# Mutating an antibody Fv against a CesT family protein

The target was a Tir chaperone protein (CesT) family protein from Succinivibrio.

Target sequence: MNFSKIIKKLSTVLDVELENAGGVCGIEIDGIPVIMQDCNDLILLRSDLGVLPEKNRERILSASLEANYLYQGTGGCTLAINGDTDHLCIQRYDFNERLDSPDDIAIMIQKFVYACKIWKSMLDDTNEQTTENNITKKENSLFESGIMP

Starting Fv, numbered sequentially along each chain: VH: DVQLQESGPSLVKPSQTLSLTCSVTGDVLLTFSRSWIRKFPGNRLEYMGYVTMFDVTRYNPSLKSRISITRDTSKNQYYLDLNSVTTEDTATYYCANFFGDYWGQGTLVTVSA VL: DIVLTQSPATLSVTPGNSVSLSCRASQSVSNELHWYQQKSHESPRLLIKAASTRESGIPSRFSGSGSGTDFTLSINSVETEDFGMYFCQQSKRRIKTFGGGTKLEIK

Modelled complex:
């Protein structure tokens, strides 16, 4: 199955209009931007998770590499740094031949988005904690109900 | 698929530290149990806190001075330490992933002299 | 401190009838309200996420609605397997809170 057919089936599964723009298709799922890219016999999924902070950078990088080991912390995805943006990114590939049914395509997308949500949530948490420490007045009553975002 | 399993003592004496382990098996999806939740007699649930792969921790303010949540990634294990327990800490303790779609089976811990 | 108040505390129903369970938040949680079921001797199971999105594998007789402070879990044509505890939970704060629960029991 080629990339155009995969995108067409995905469009049906998600009930949205999708465009194959020269071997690239973008979609947003649950607030996660997903880019799908044609790599001949492979489909590559990727997402930009956000800014890689200066504080805790070594811990974040170490944790990302640890999670990539045997894919045990990423569910089969790979964490990476976009050297041009200094953002933490996540990517996954699949073989086109394994994506014959709408169910297989749906599972691929669901697993990828779930991984994105987990890692983005952790990255956002770190960034929020840094911001929280560097500013700003909060009313003391917020302590007792939880942590300020 | 993914399995979370709590383990540790079922009986702890008052003033001691309650120590539990959450073991994670299966590597299909991101299932690092990062949250601890407890259910008291009478069916009240309390979210205790979490730890991330980045070692960011956040704790329920009601437990802040007594609770520590840690991890050992080489063992795929997450730990709960609750200091200075009383009989009011008797509960079923669960580990779960942060989004709450995977839970362990729970372990009953009784605090009694 | 976001308090979730569930009502009623107990709901007795004959199988085949429909029910609605209420959850009220002390302040807006937008759509970050989730519903769990816990049957006897089982762990909590996520039913509805983000107020209205049914989790995979959950029967279509379960539905959620609401936003802000007022939320409802509806069970259309209750089945005998549906009896147990139901909890709402907010994720607007990173330290989550649960409602006190509604016990669904056979009439």
């Amino acid at each position: 199955m080629n990339f155009s057919k995969i995108i067409k089936k995905l469009s049906t599964v998600l009930d949205v209009e999708l465009e194959n723009a020269g071997g690239v298709c973008g979609i947003e799922i649950d607030g996660i931007p997903v880019i799908m890219q044609d790599c001949n016999d492979l489909i590559l999924l990727r997402s930009d998770l956000g800014v890689l902070p200066e504080k805790n950078r070594e811990r974040i990088l170490s944790a990302s590499l640890e999670a990539n080991y045997l894919y045990q912390g990423t569910g089969g995805c790979t964490l990476a740094i976009n050297g041009d943006t200094d953002h933490l990114c996540i990517q996954r590939y699949d073989f086109n031949e394994r994506l014959d049914s709408p169910d297989d395509i749906a599972i691929m997308i669901q697993k990828f988005v779930y991984a994105c949500k987990i890692w983005k949530s952790m990255l956002d948490d770190t960034n929020e904690q840094t911001t929280e420490n560097n500013i700003t007045k909060k009313e003391n009553s917020l302590f007792e109900s939880g942590i300020m975002p | 698929d993914v399995q979370l399993q709590e383990s540790g003592p079922s009986l702890v004496k008052p003033s001691q530290t309650l120590s539990l382990t959450c073991s994670v098996t299966g590597d299909v999806l991101l299932t690092f149990s990062r949250s601890w939740i407890r259910k008291f007699p009478g069916n009240r649930l309390e979210y205790m806190g979490y730890v991330t792969m980045f070692d960011v921790t956040r704790y329920n303010p009601s437990l802040k001075s007594r609770i520590s949540i840690t991890r050992d990634t080489s063992k795929n294990q997450y730990y709960l330490d609750l200091n200075s327990v009383t009989t009011e800490d008797t509960a079923t303790y669960y580990c779960a992933n942060f989004f709450g779609d995977y839970w362990g089976q729970g372990t009953l811990v009784t605090v009694s002299a | 401190d976001i308090v979730l108040t569930q009502s009623p505390a107990t709901l007795s129903v004959t199988p085949g009838n429909s029910v609605s369970l209420s959850c009220r938040a002390s302040q807006s949680v937008s759509n970050e309200l989730h519903w769990y079921q816990q049957k006897s001797h089982e762990s909590p199971r996520l039913l509805i996420k983000a107020a209205s999105t049914r989790e995979s594998g959950i029967p279509s007789r379960f539905s959620g609605s609401g936003s802000g402070t007022d939320f409802t879990l509806s069970i259309n044509s209750v089945e005998t397997e549906d009896f147990g505890m139901y909890f709402c939970q907010q994720s607007k704060r990173r330290i989550k809170t649960f409602g006190g629960g509604t016990k669904l029991e056979i009439k």

Every structure and binding outcome here was computed; nothing was measured.

## 1. VH p.Met53Leu/p.Phe98Glu

VH p.Met53Leu/p.Phe98Glu was computed to bind more tightly and became the template. VH Leu53 kept methionine's contacts with target Trp119 and Met122, adding Ala63 and a backbone hydrogen bond to Arg59. VH Glu98 hydrogen-bonded to target Ser121, which phenylalanine had only grazed. Either mutation could explain the gain.

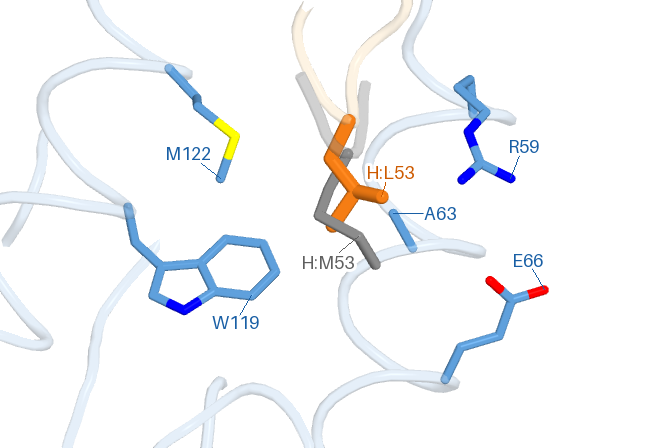
VH p.Met53Leu near target Arg59, Ala63, Trp119 and Met122, with the old side chain gray, the new one orange and target residues blue. Only one of the repeated predictions is pictured each time, with dashes for its possible hydrogen bonds; some don't hold up in repeat predictions, and the text doesn't count them.

## 2. VH p.Leu29Asp/p.Tyr50Ser/p.Val56Gly/p.Asn97Leu

Think of this mutant as a large downgrade to predicted binding. VH positions 29, 50 and 97 lost their respective hydrogen bonds to target Gln72, Asp125 and Tyr114, while VH Gly56 gave up most of valine's packing. The binder also shifted, and no single mutation could be blamed.

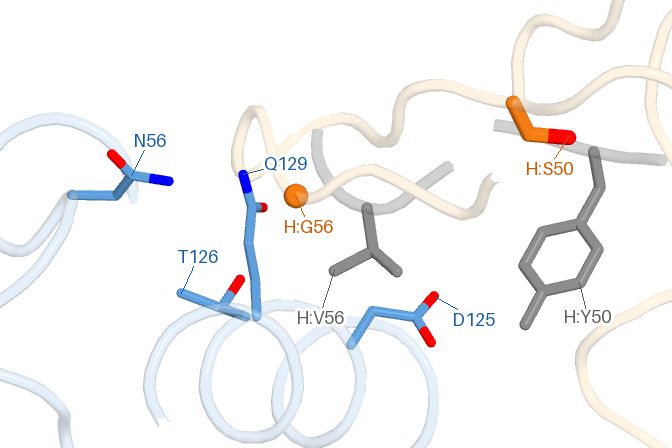
VH p.Tyr50Ser/p.Val56Gly with target Asn56, Asp125, Thr126 and Gln129.

## 3. VH p.Val28Leu/p.Phe32Leu/p.Thr52Asn/p.Asp101Glu

With these mutations, the complex was predicted to be more stable, and all were carried forward. VH Leu32 reached target Ile118, Trp119 and Met122, whereas phenylalanine had engaged only Ile118, suggesting a better fit to this hydrophobic patch. VH Leu28 leaned more fully on target Gln72, VH Asn52 stayed against target Met122, and VH Glu101 added packing to its hydrogen bond with target Tyr114. Their separate contributions remained unresolved.

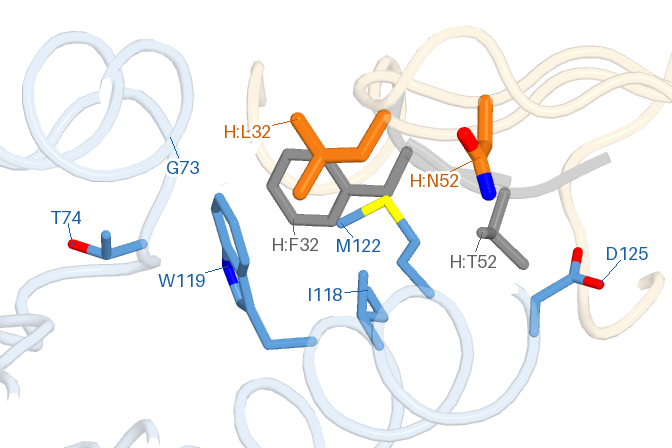
VH p.Phe32Leu/p.Thr52Asn with target Ile118, Trp119, Met122 and Asp125.

## 4. VL p.Lys49Ser

In the model, VL p.Lys49Ser left the binder about as good at binding as before, so the template stayed. Neither side chain at this framework position made a lasting target contact.

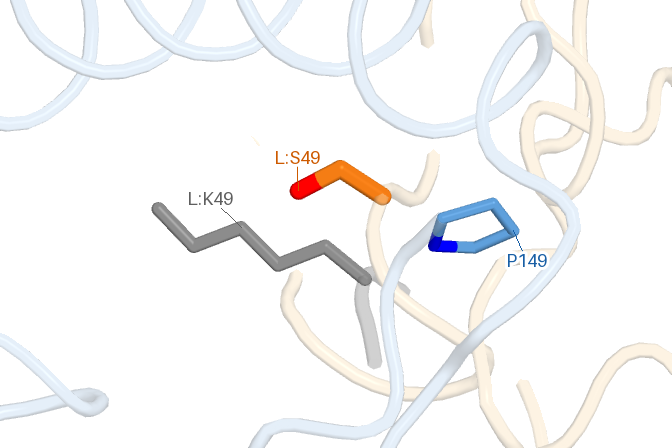
VL p.Lys49Ser with target Pro149.

## 5. VH p.Leu32Gly/p.Phe54Trp

All told, VH p.Leu32Gly/p.Phe54Trp was predicted to bind far more weakly. VH Gly32 had no side chain to cover target Ile118, Trp119 and Met122. VH Trp54 reached additional target residues, including Leu88 and Leu123, but the binder moved and VH Leu53 lost target Arg59 and Ala63. The cavity, the bulkier ring or both may have been responsible.

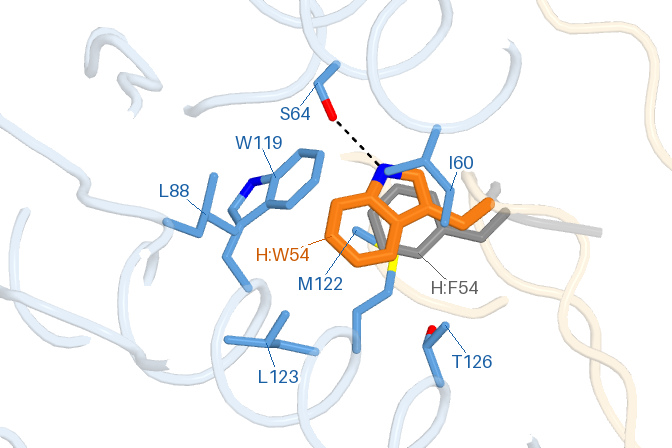
VH p.Phe54Trp with target Ile60, Ser64, Leu88, Trp119 and Leu123.

## 6. VH p.Leu29Arg

Weaker binding was computed for VH p.Leu29Arg. Leucine had nestled against target Thr74, Tyr114, Ala115 and Ile118; arginine instead lay against loop residues Gln72 and Gly75, and VH Leu28 lost its contact with target Gln72. The largely nonpolar site probably suited a charged group poorly.

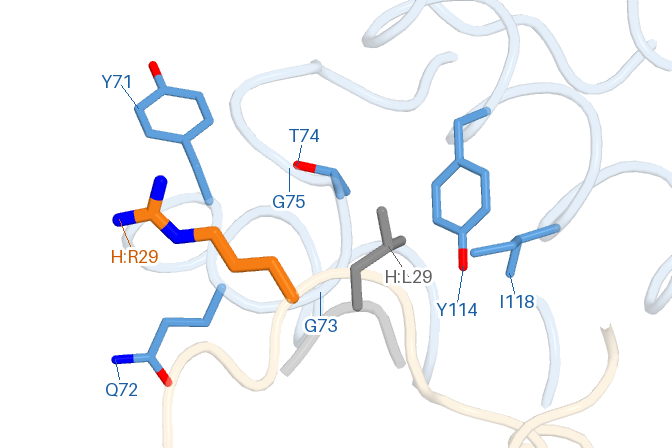
VH p.Leu29Arg with target Gln72, Thr74, Gly75, Tyr114 and Ile118.

## 7. VH p.Leu32Lys/p.Tyr50Arg/p.Leu53Gln/p.Glu101Phe

This combination amounted to a severe downgrade in predicted binding. The mutant could not be placed reliably on the target, so its contacts were unknown. Putting charged or polar groups where two leucines had covered target Trp119 and Met122 plausibly hurt, as might removing the hydrogen-bond partner of target Tyr114.

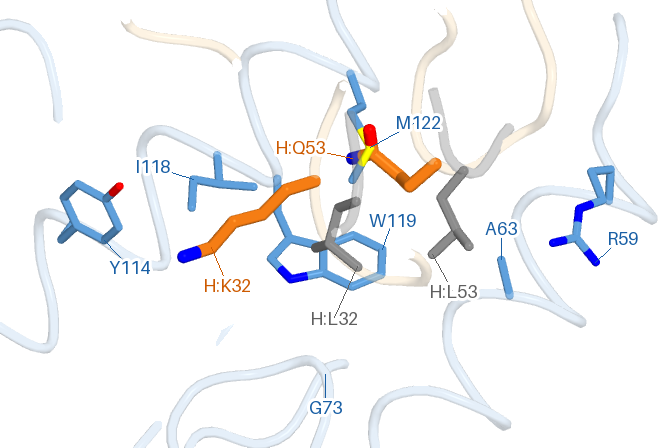
VH p.Leu32Lys/p.Leu53Gln overlaid on the template's pose, with target Ala63, Ile118, Trp119 and Met122.

## 8. VH p.Leu28Ile/p.Asp55Glu

With VH p.Leu28Ile/p.Asp55Glu, the complex was expected to be about as stable as before, and the template was retained. VH Glu55 preserved the salt bridge to target Arg59, suggesting that either acid could serve. VH Ile28 only brushed target Gln72, with no evident net cost.

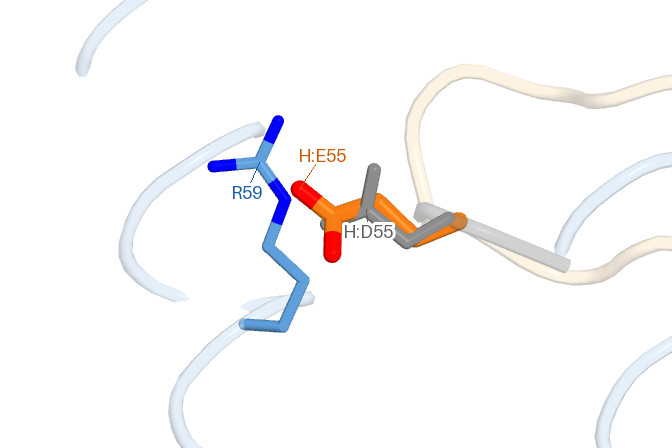
VH p.Asp55Glu with target Arg59.

## 9. VH p.Leu29Arg/p.Leu32Phe

As modelled, VH p.Leu29Arg/p.Leu32Phe left the binder worse at binding. VH Arg29 found no stable partner, and restoring VH Phe32 kept target Ile118 but gave up Trp119 and Met122. Both losses agreed with the earlier signs that leucine suited these positions.

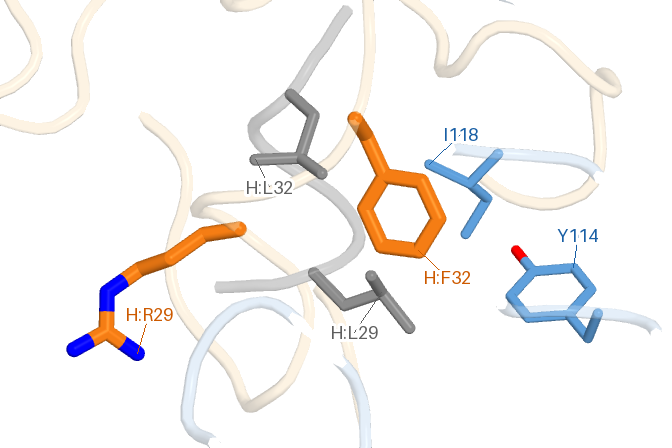
VH p.Leu29Arg/p.Leu32Phe with target Tyr114 and Ile118, the template overlaid on the mutant's pose.

## 10. VH p.Leu30Tyr

Overall, VH p.Leu30Tyr was predicted to bind more strongly and became the template. Both residues rested against target Tyr114, though an aromatic ring may have matched it better. Elsewhere, VH Arg58 gained packing with target Gln129, and VH Glu98 with target Ile118, so the benefit could have been partly indirect.

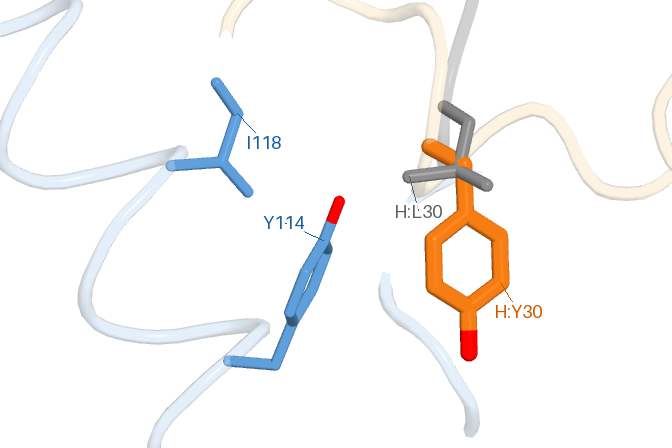
VH p.Leu30Tyr with target Tyr114 and Ile118.

## 11. VH p.Leu29Gln/p.Val56Ile/p.Gly100Leu and VL p.Ser30Gly

Computed binding for this mutant was much weaker. VH Gln29 made a backbone hydrogen bond with target Gln72 and kept Tyr114, but lost Gly73, Thr74 and Ala115. VH Ile56 traded target Gln129 for Thr126, and VH Thr57 and Arg58 also let go of that glutamine. The other two positions had no persistent contacts before or after, leaving their role unexplained.

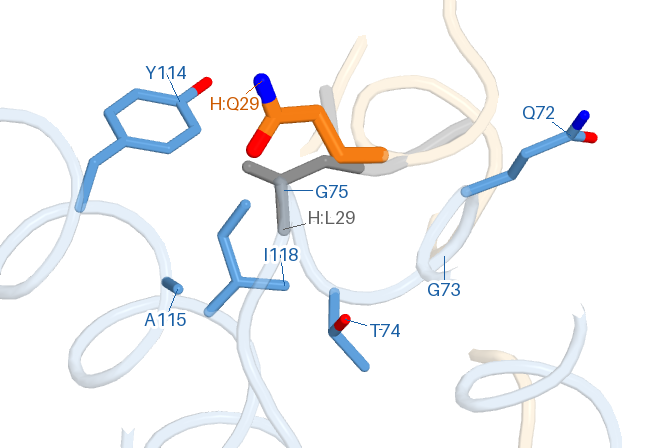
VH p.Leu29Gln with target Gln72, Gly73, Thr74, Tyr114 and Ala115.

## 12. VH p.Leu53Gly

Count VH p.Leu53Gly as a downgrade to predicted binding. The backbone hydrogen bond to target Arg59 survived, but packing against Ala63, Trp119 and Met122 disappeared. New contacts elsewhere apparently could not make up for the missing hydrophobic side chain.

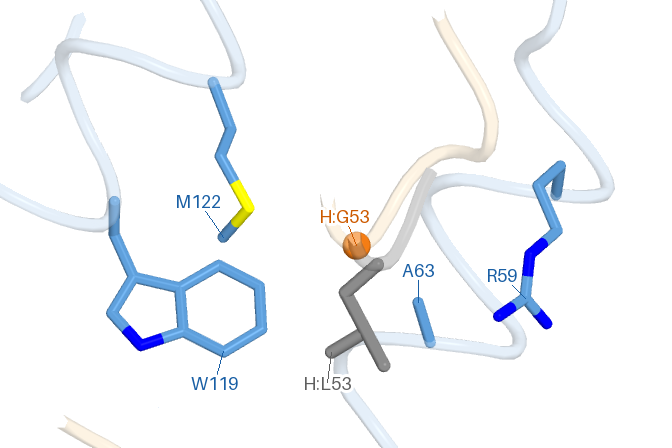
VH p.Leu53Gly with target Arg59, Ala63, Trp119 and Met122.

## 13. VH p.Leu32Ile

Once the binder acquired VH p.Leu32Ile, the modelled complex was less stable. Isoleucine retained target Ile118, Trp119 and Met122 and even added Gly73, although VH Arg58 lost target Gln129. The contacts did not clearly explain the result; branching closer to the backbone may have fitted less comfortably.

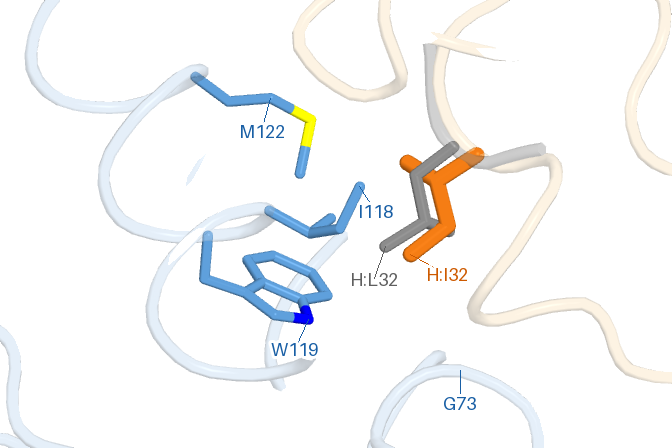
VH p.Leu32Ile with target Gly73, Ile118, Trp119 and Met122.

## 14. VH p.Asp55Gln/p.Arg58Gln

In the model, VH p.Asp55Gln/p.Arg58Gln appeared to make a poorer binder. VH Gln55 still touched target Arg59 but could not form a salt bridge, and VH Gln58 lost arginine's bridges to target Asp125, Glu128 and Glu132. Charge pairing probably mattered, although neither mutation was tested alone.

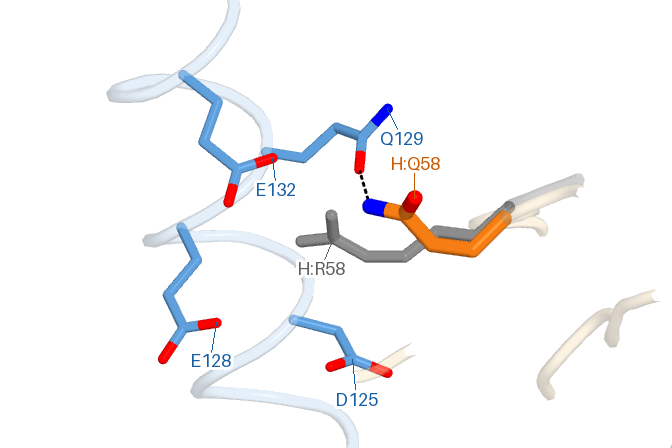
VH p.Arg58Gln with target Asp125, Glu128, Gln129 and Glu132.

## The best design and what the predictions favored

Mutant 10 was the best overall, with a confidently modelled interface and far better predicted binding than the starting Fv. It carried VH p.Val28Leu/p.Leu30Tyr/p.Phe32Leu/p.Thr52Asn/p.Met53Leu/p.Phe98Glu/p.Asp101Glu and an unchanged VL.

Final sequence: VH: DVQLQESGPSLVKPSQTLSLTCSVTGDLLYTLSRSWIRKFPGNRLEYMGYVNLFDVTRYNPSLKSRISITRDTSKNQYYLDLNSVTTEDTATYYCANEFGEYWGQGTLVTVSA VL: DIVLTQSPATLSVTPGNSVSLSCRASQSVSNELHWYQQKSHESPRLLIKAASTRESGIPSRFSGSGSGTDFTLSINSVETEDFGMYFCQQSKRRIKTFGGGTKLEIK

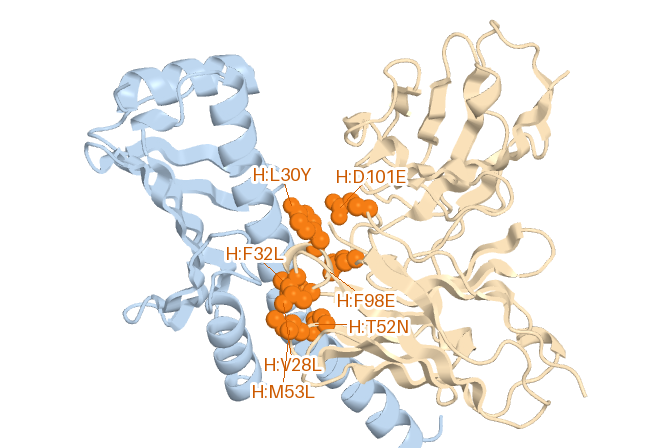
The final complex, with the target pale blue, the binder pale orange and side chains that differ from the start as orange spheres.

The predictions favored well-fitted hydrophobic side chains over the target's helices. Leucines at VH 32 and 53, alongside VH Phe54, covered the patch around target Trp119 and Met122. Around target Tyr114, the preferred residues were leucine at VH 29 and tyrosine at VH 30, with the untested VH Phe99 also in contact.

Around that core, the favored design offered complementary polar groups: an acid at VH 55 for target Arg59, and VH Arg58 plus the untested VL Arg94 for the acidic stretch around target Asp125 and Glu128. VH Tyr50, Glu98 and Glu101 hydrogen-bonded to target Asp125, Ser121 and Tyr114, respectively.

Single mutations argued against arginine at VH 29, glycine at VH 53 and even isoleucine at VH 32. Combined mutations warned, less specifically, against other polar residues at those positions, glycine or phenylalanine at VH 32, and neutralizing VH 55 and 58 together. Touching more of the target did not by itself improve predicted binding.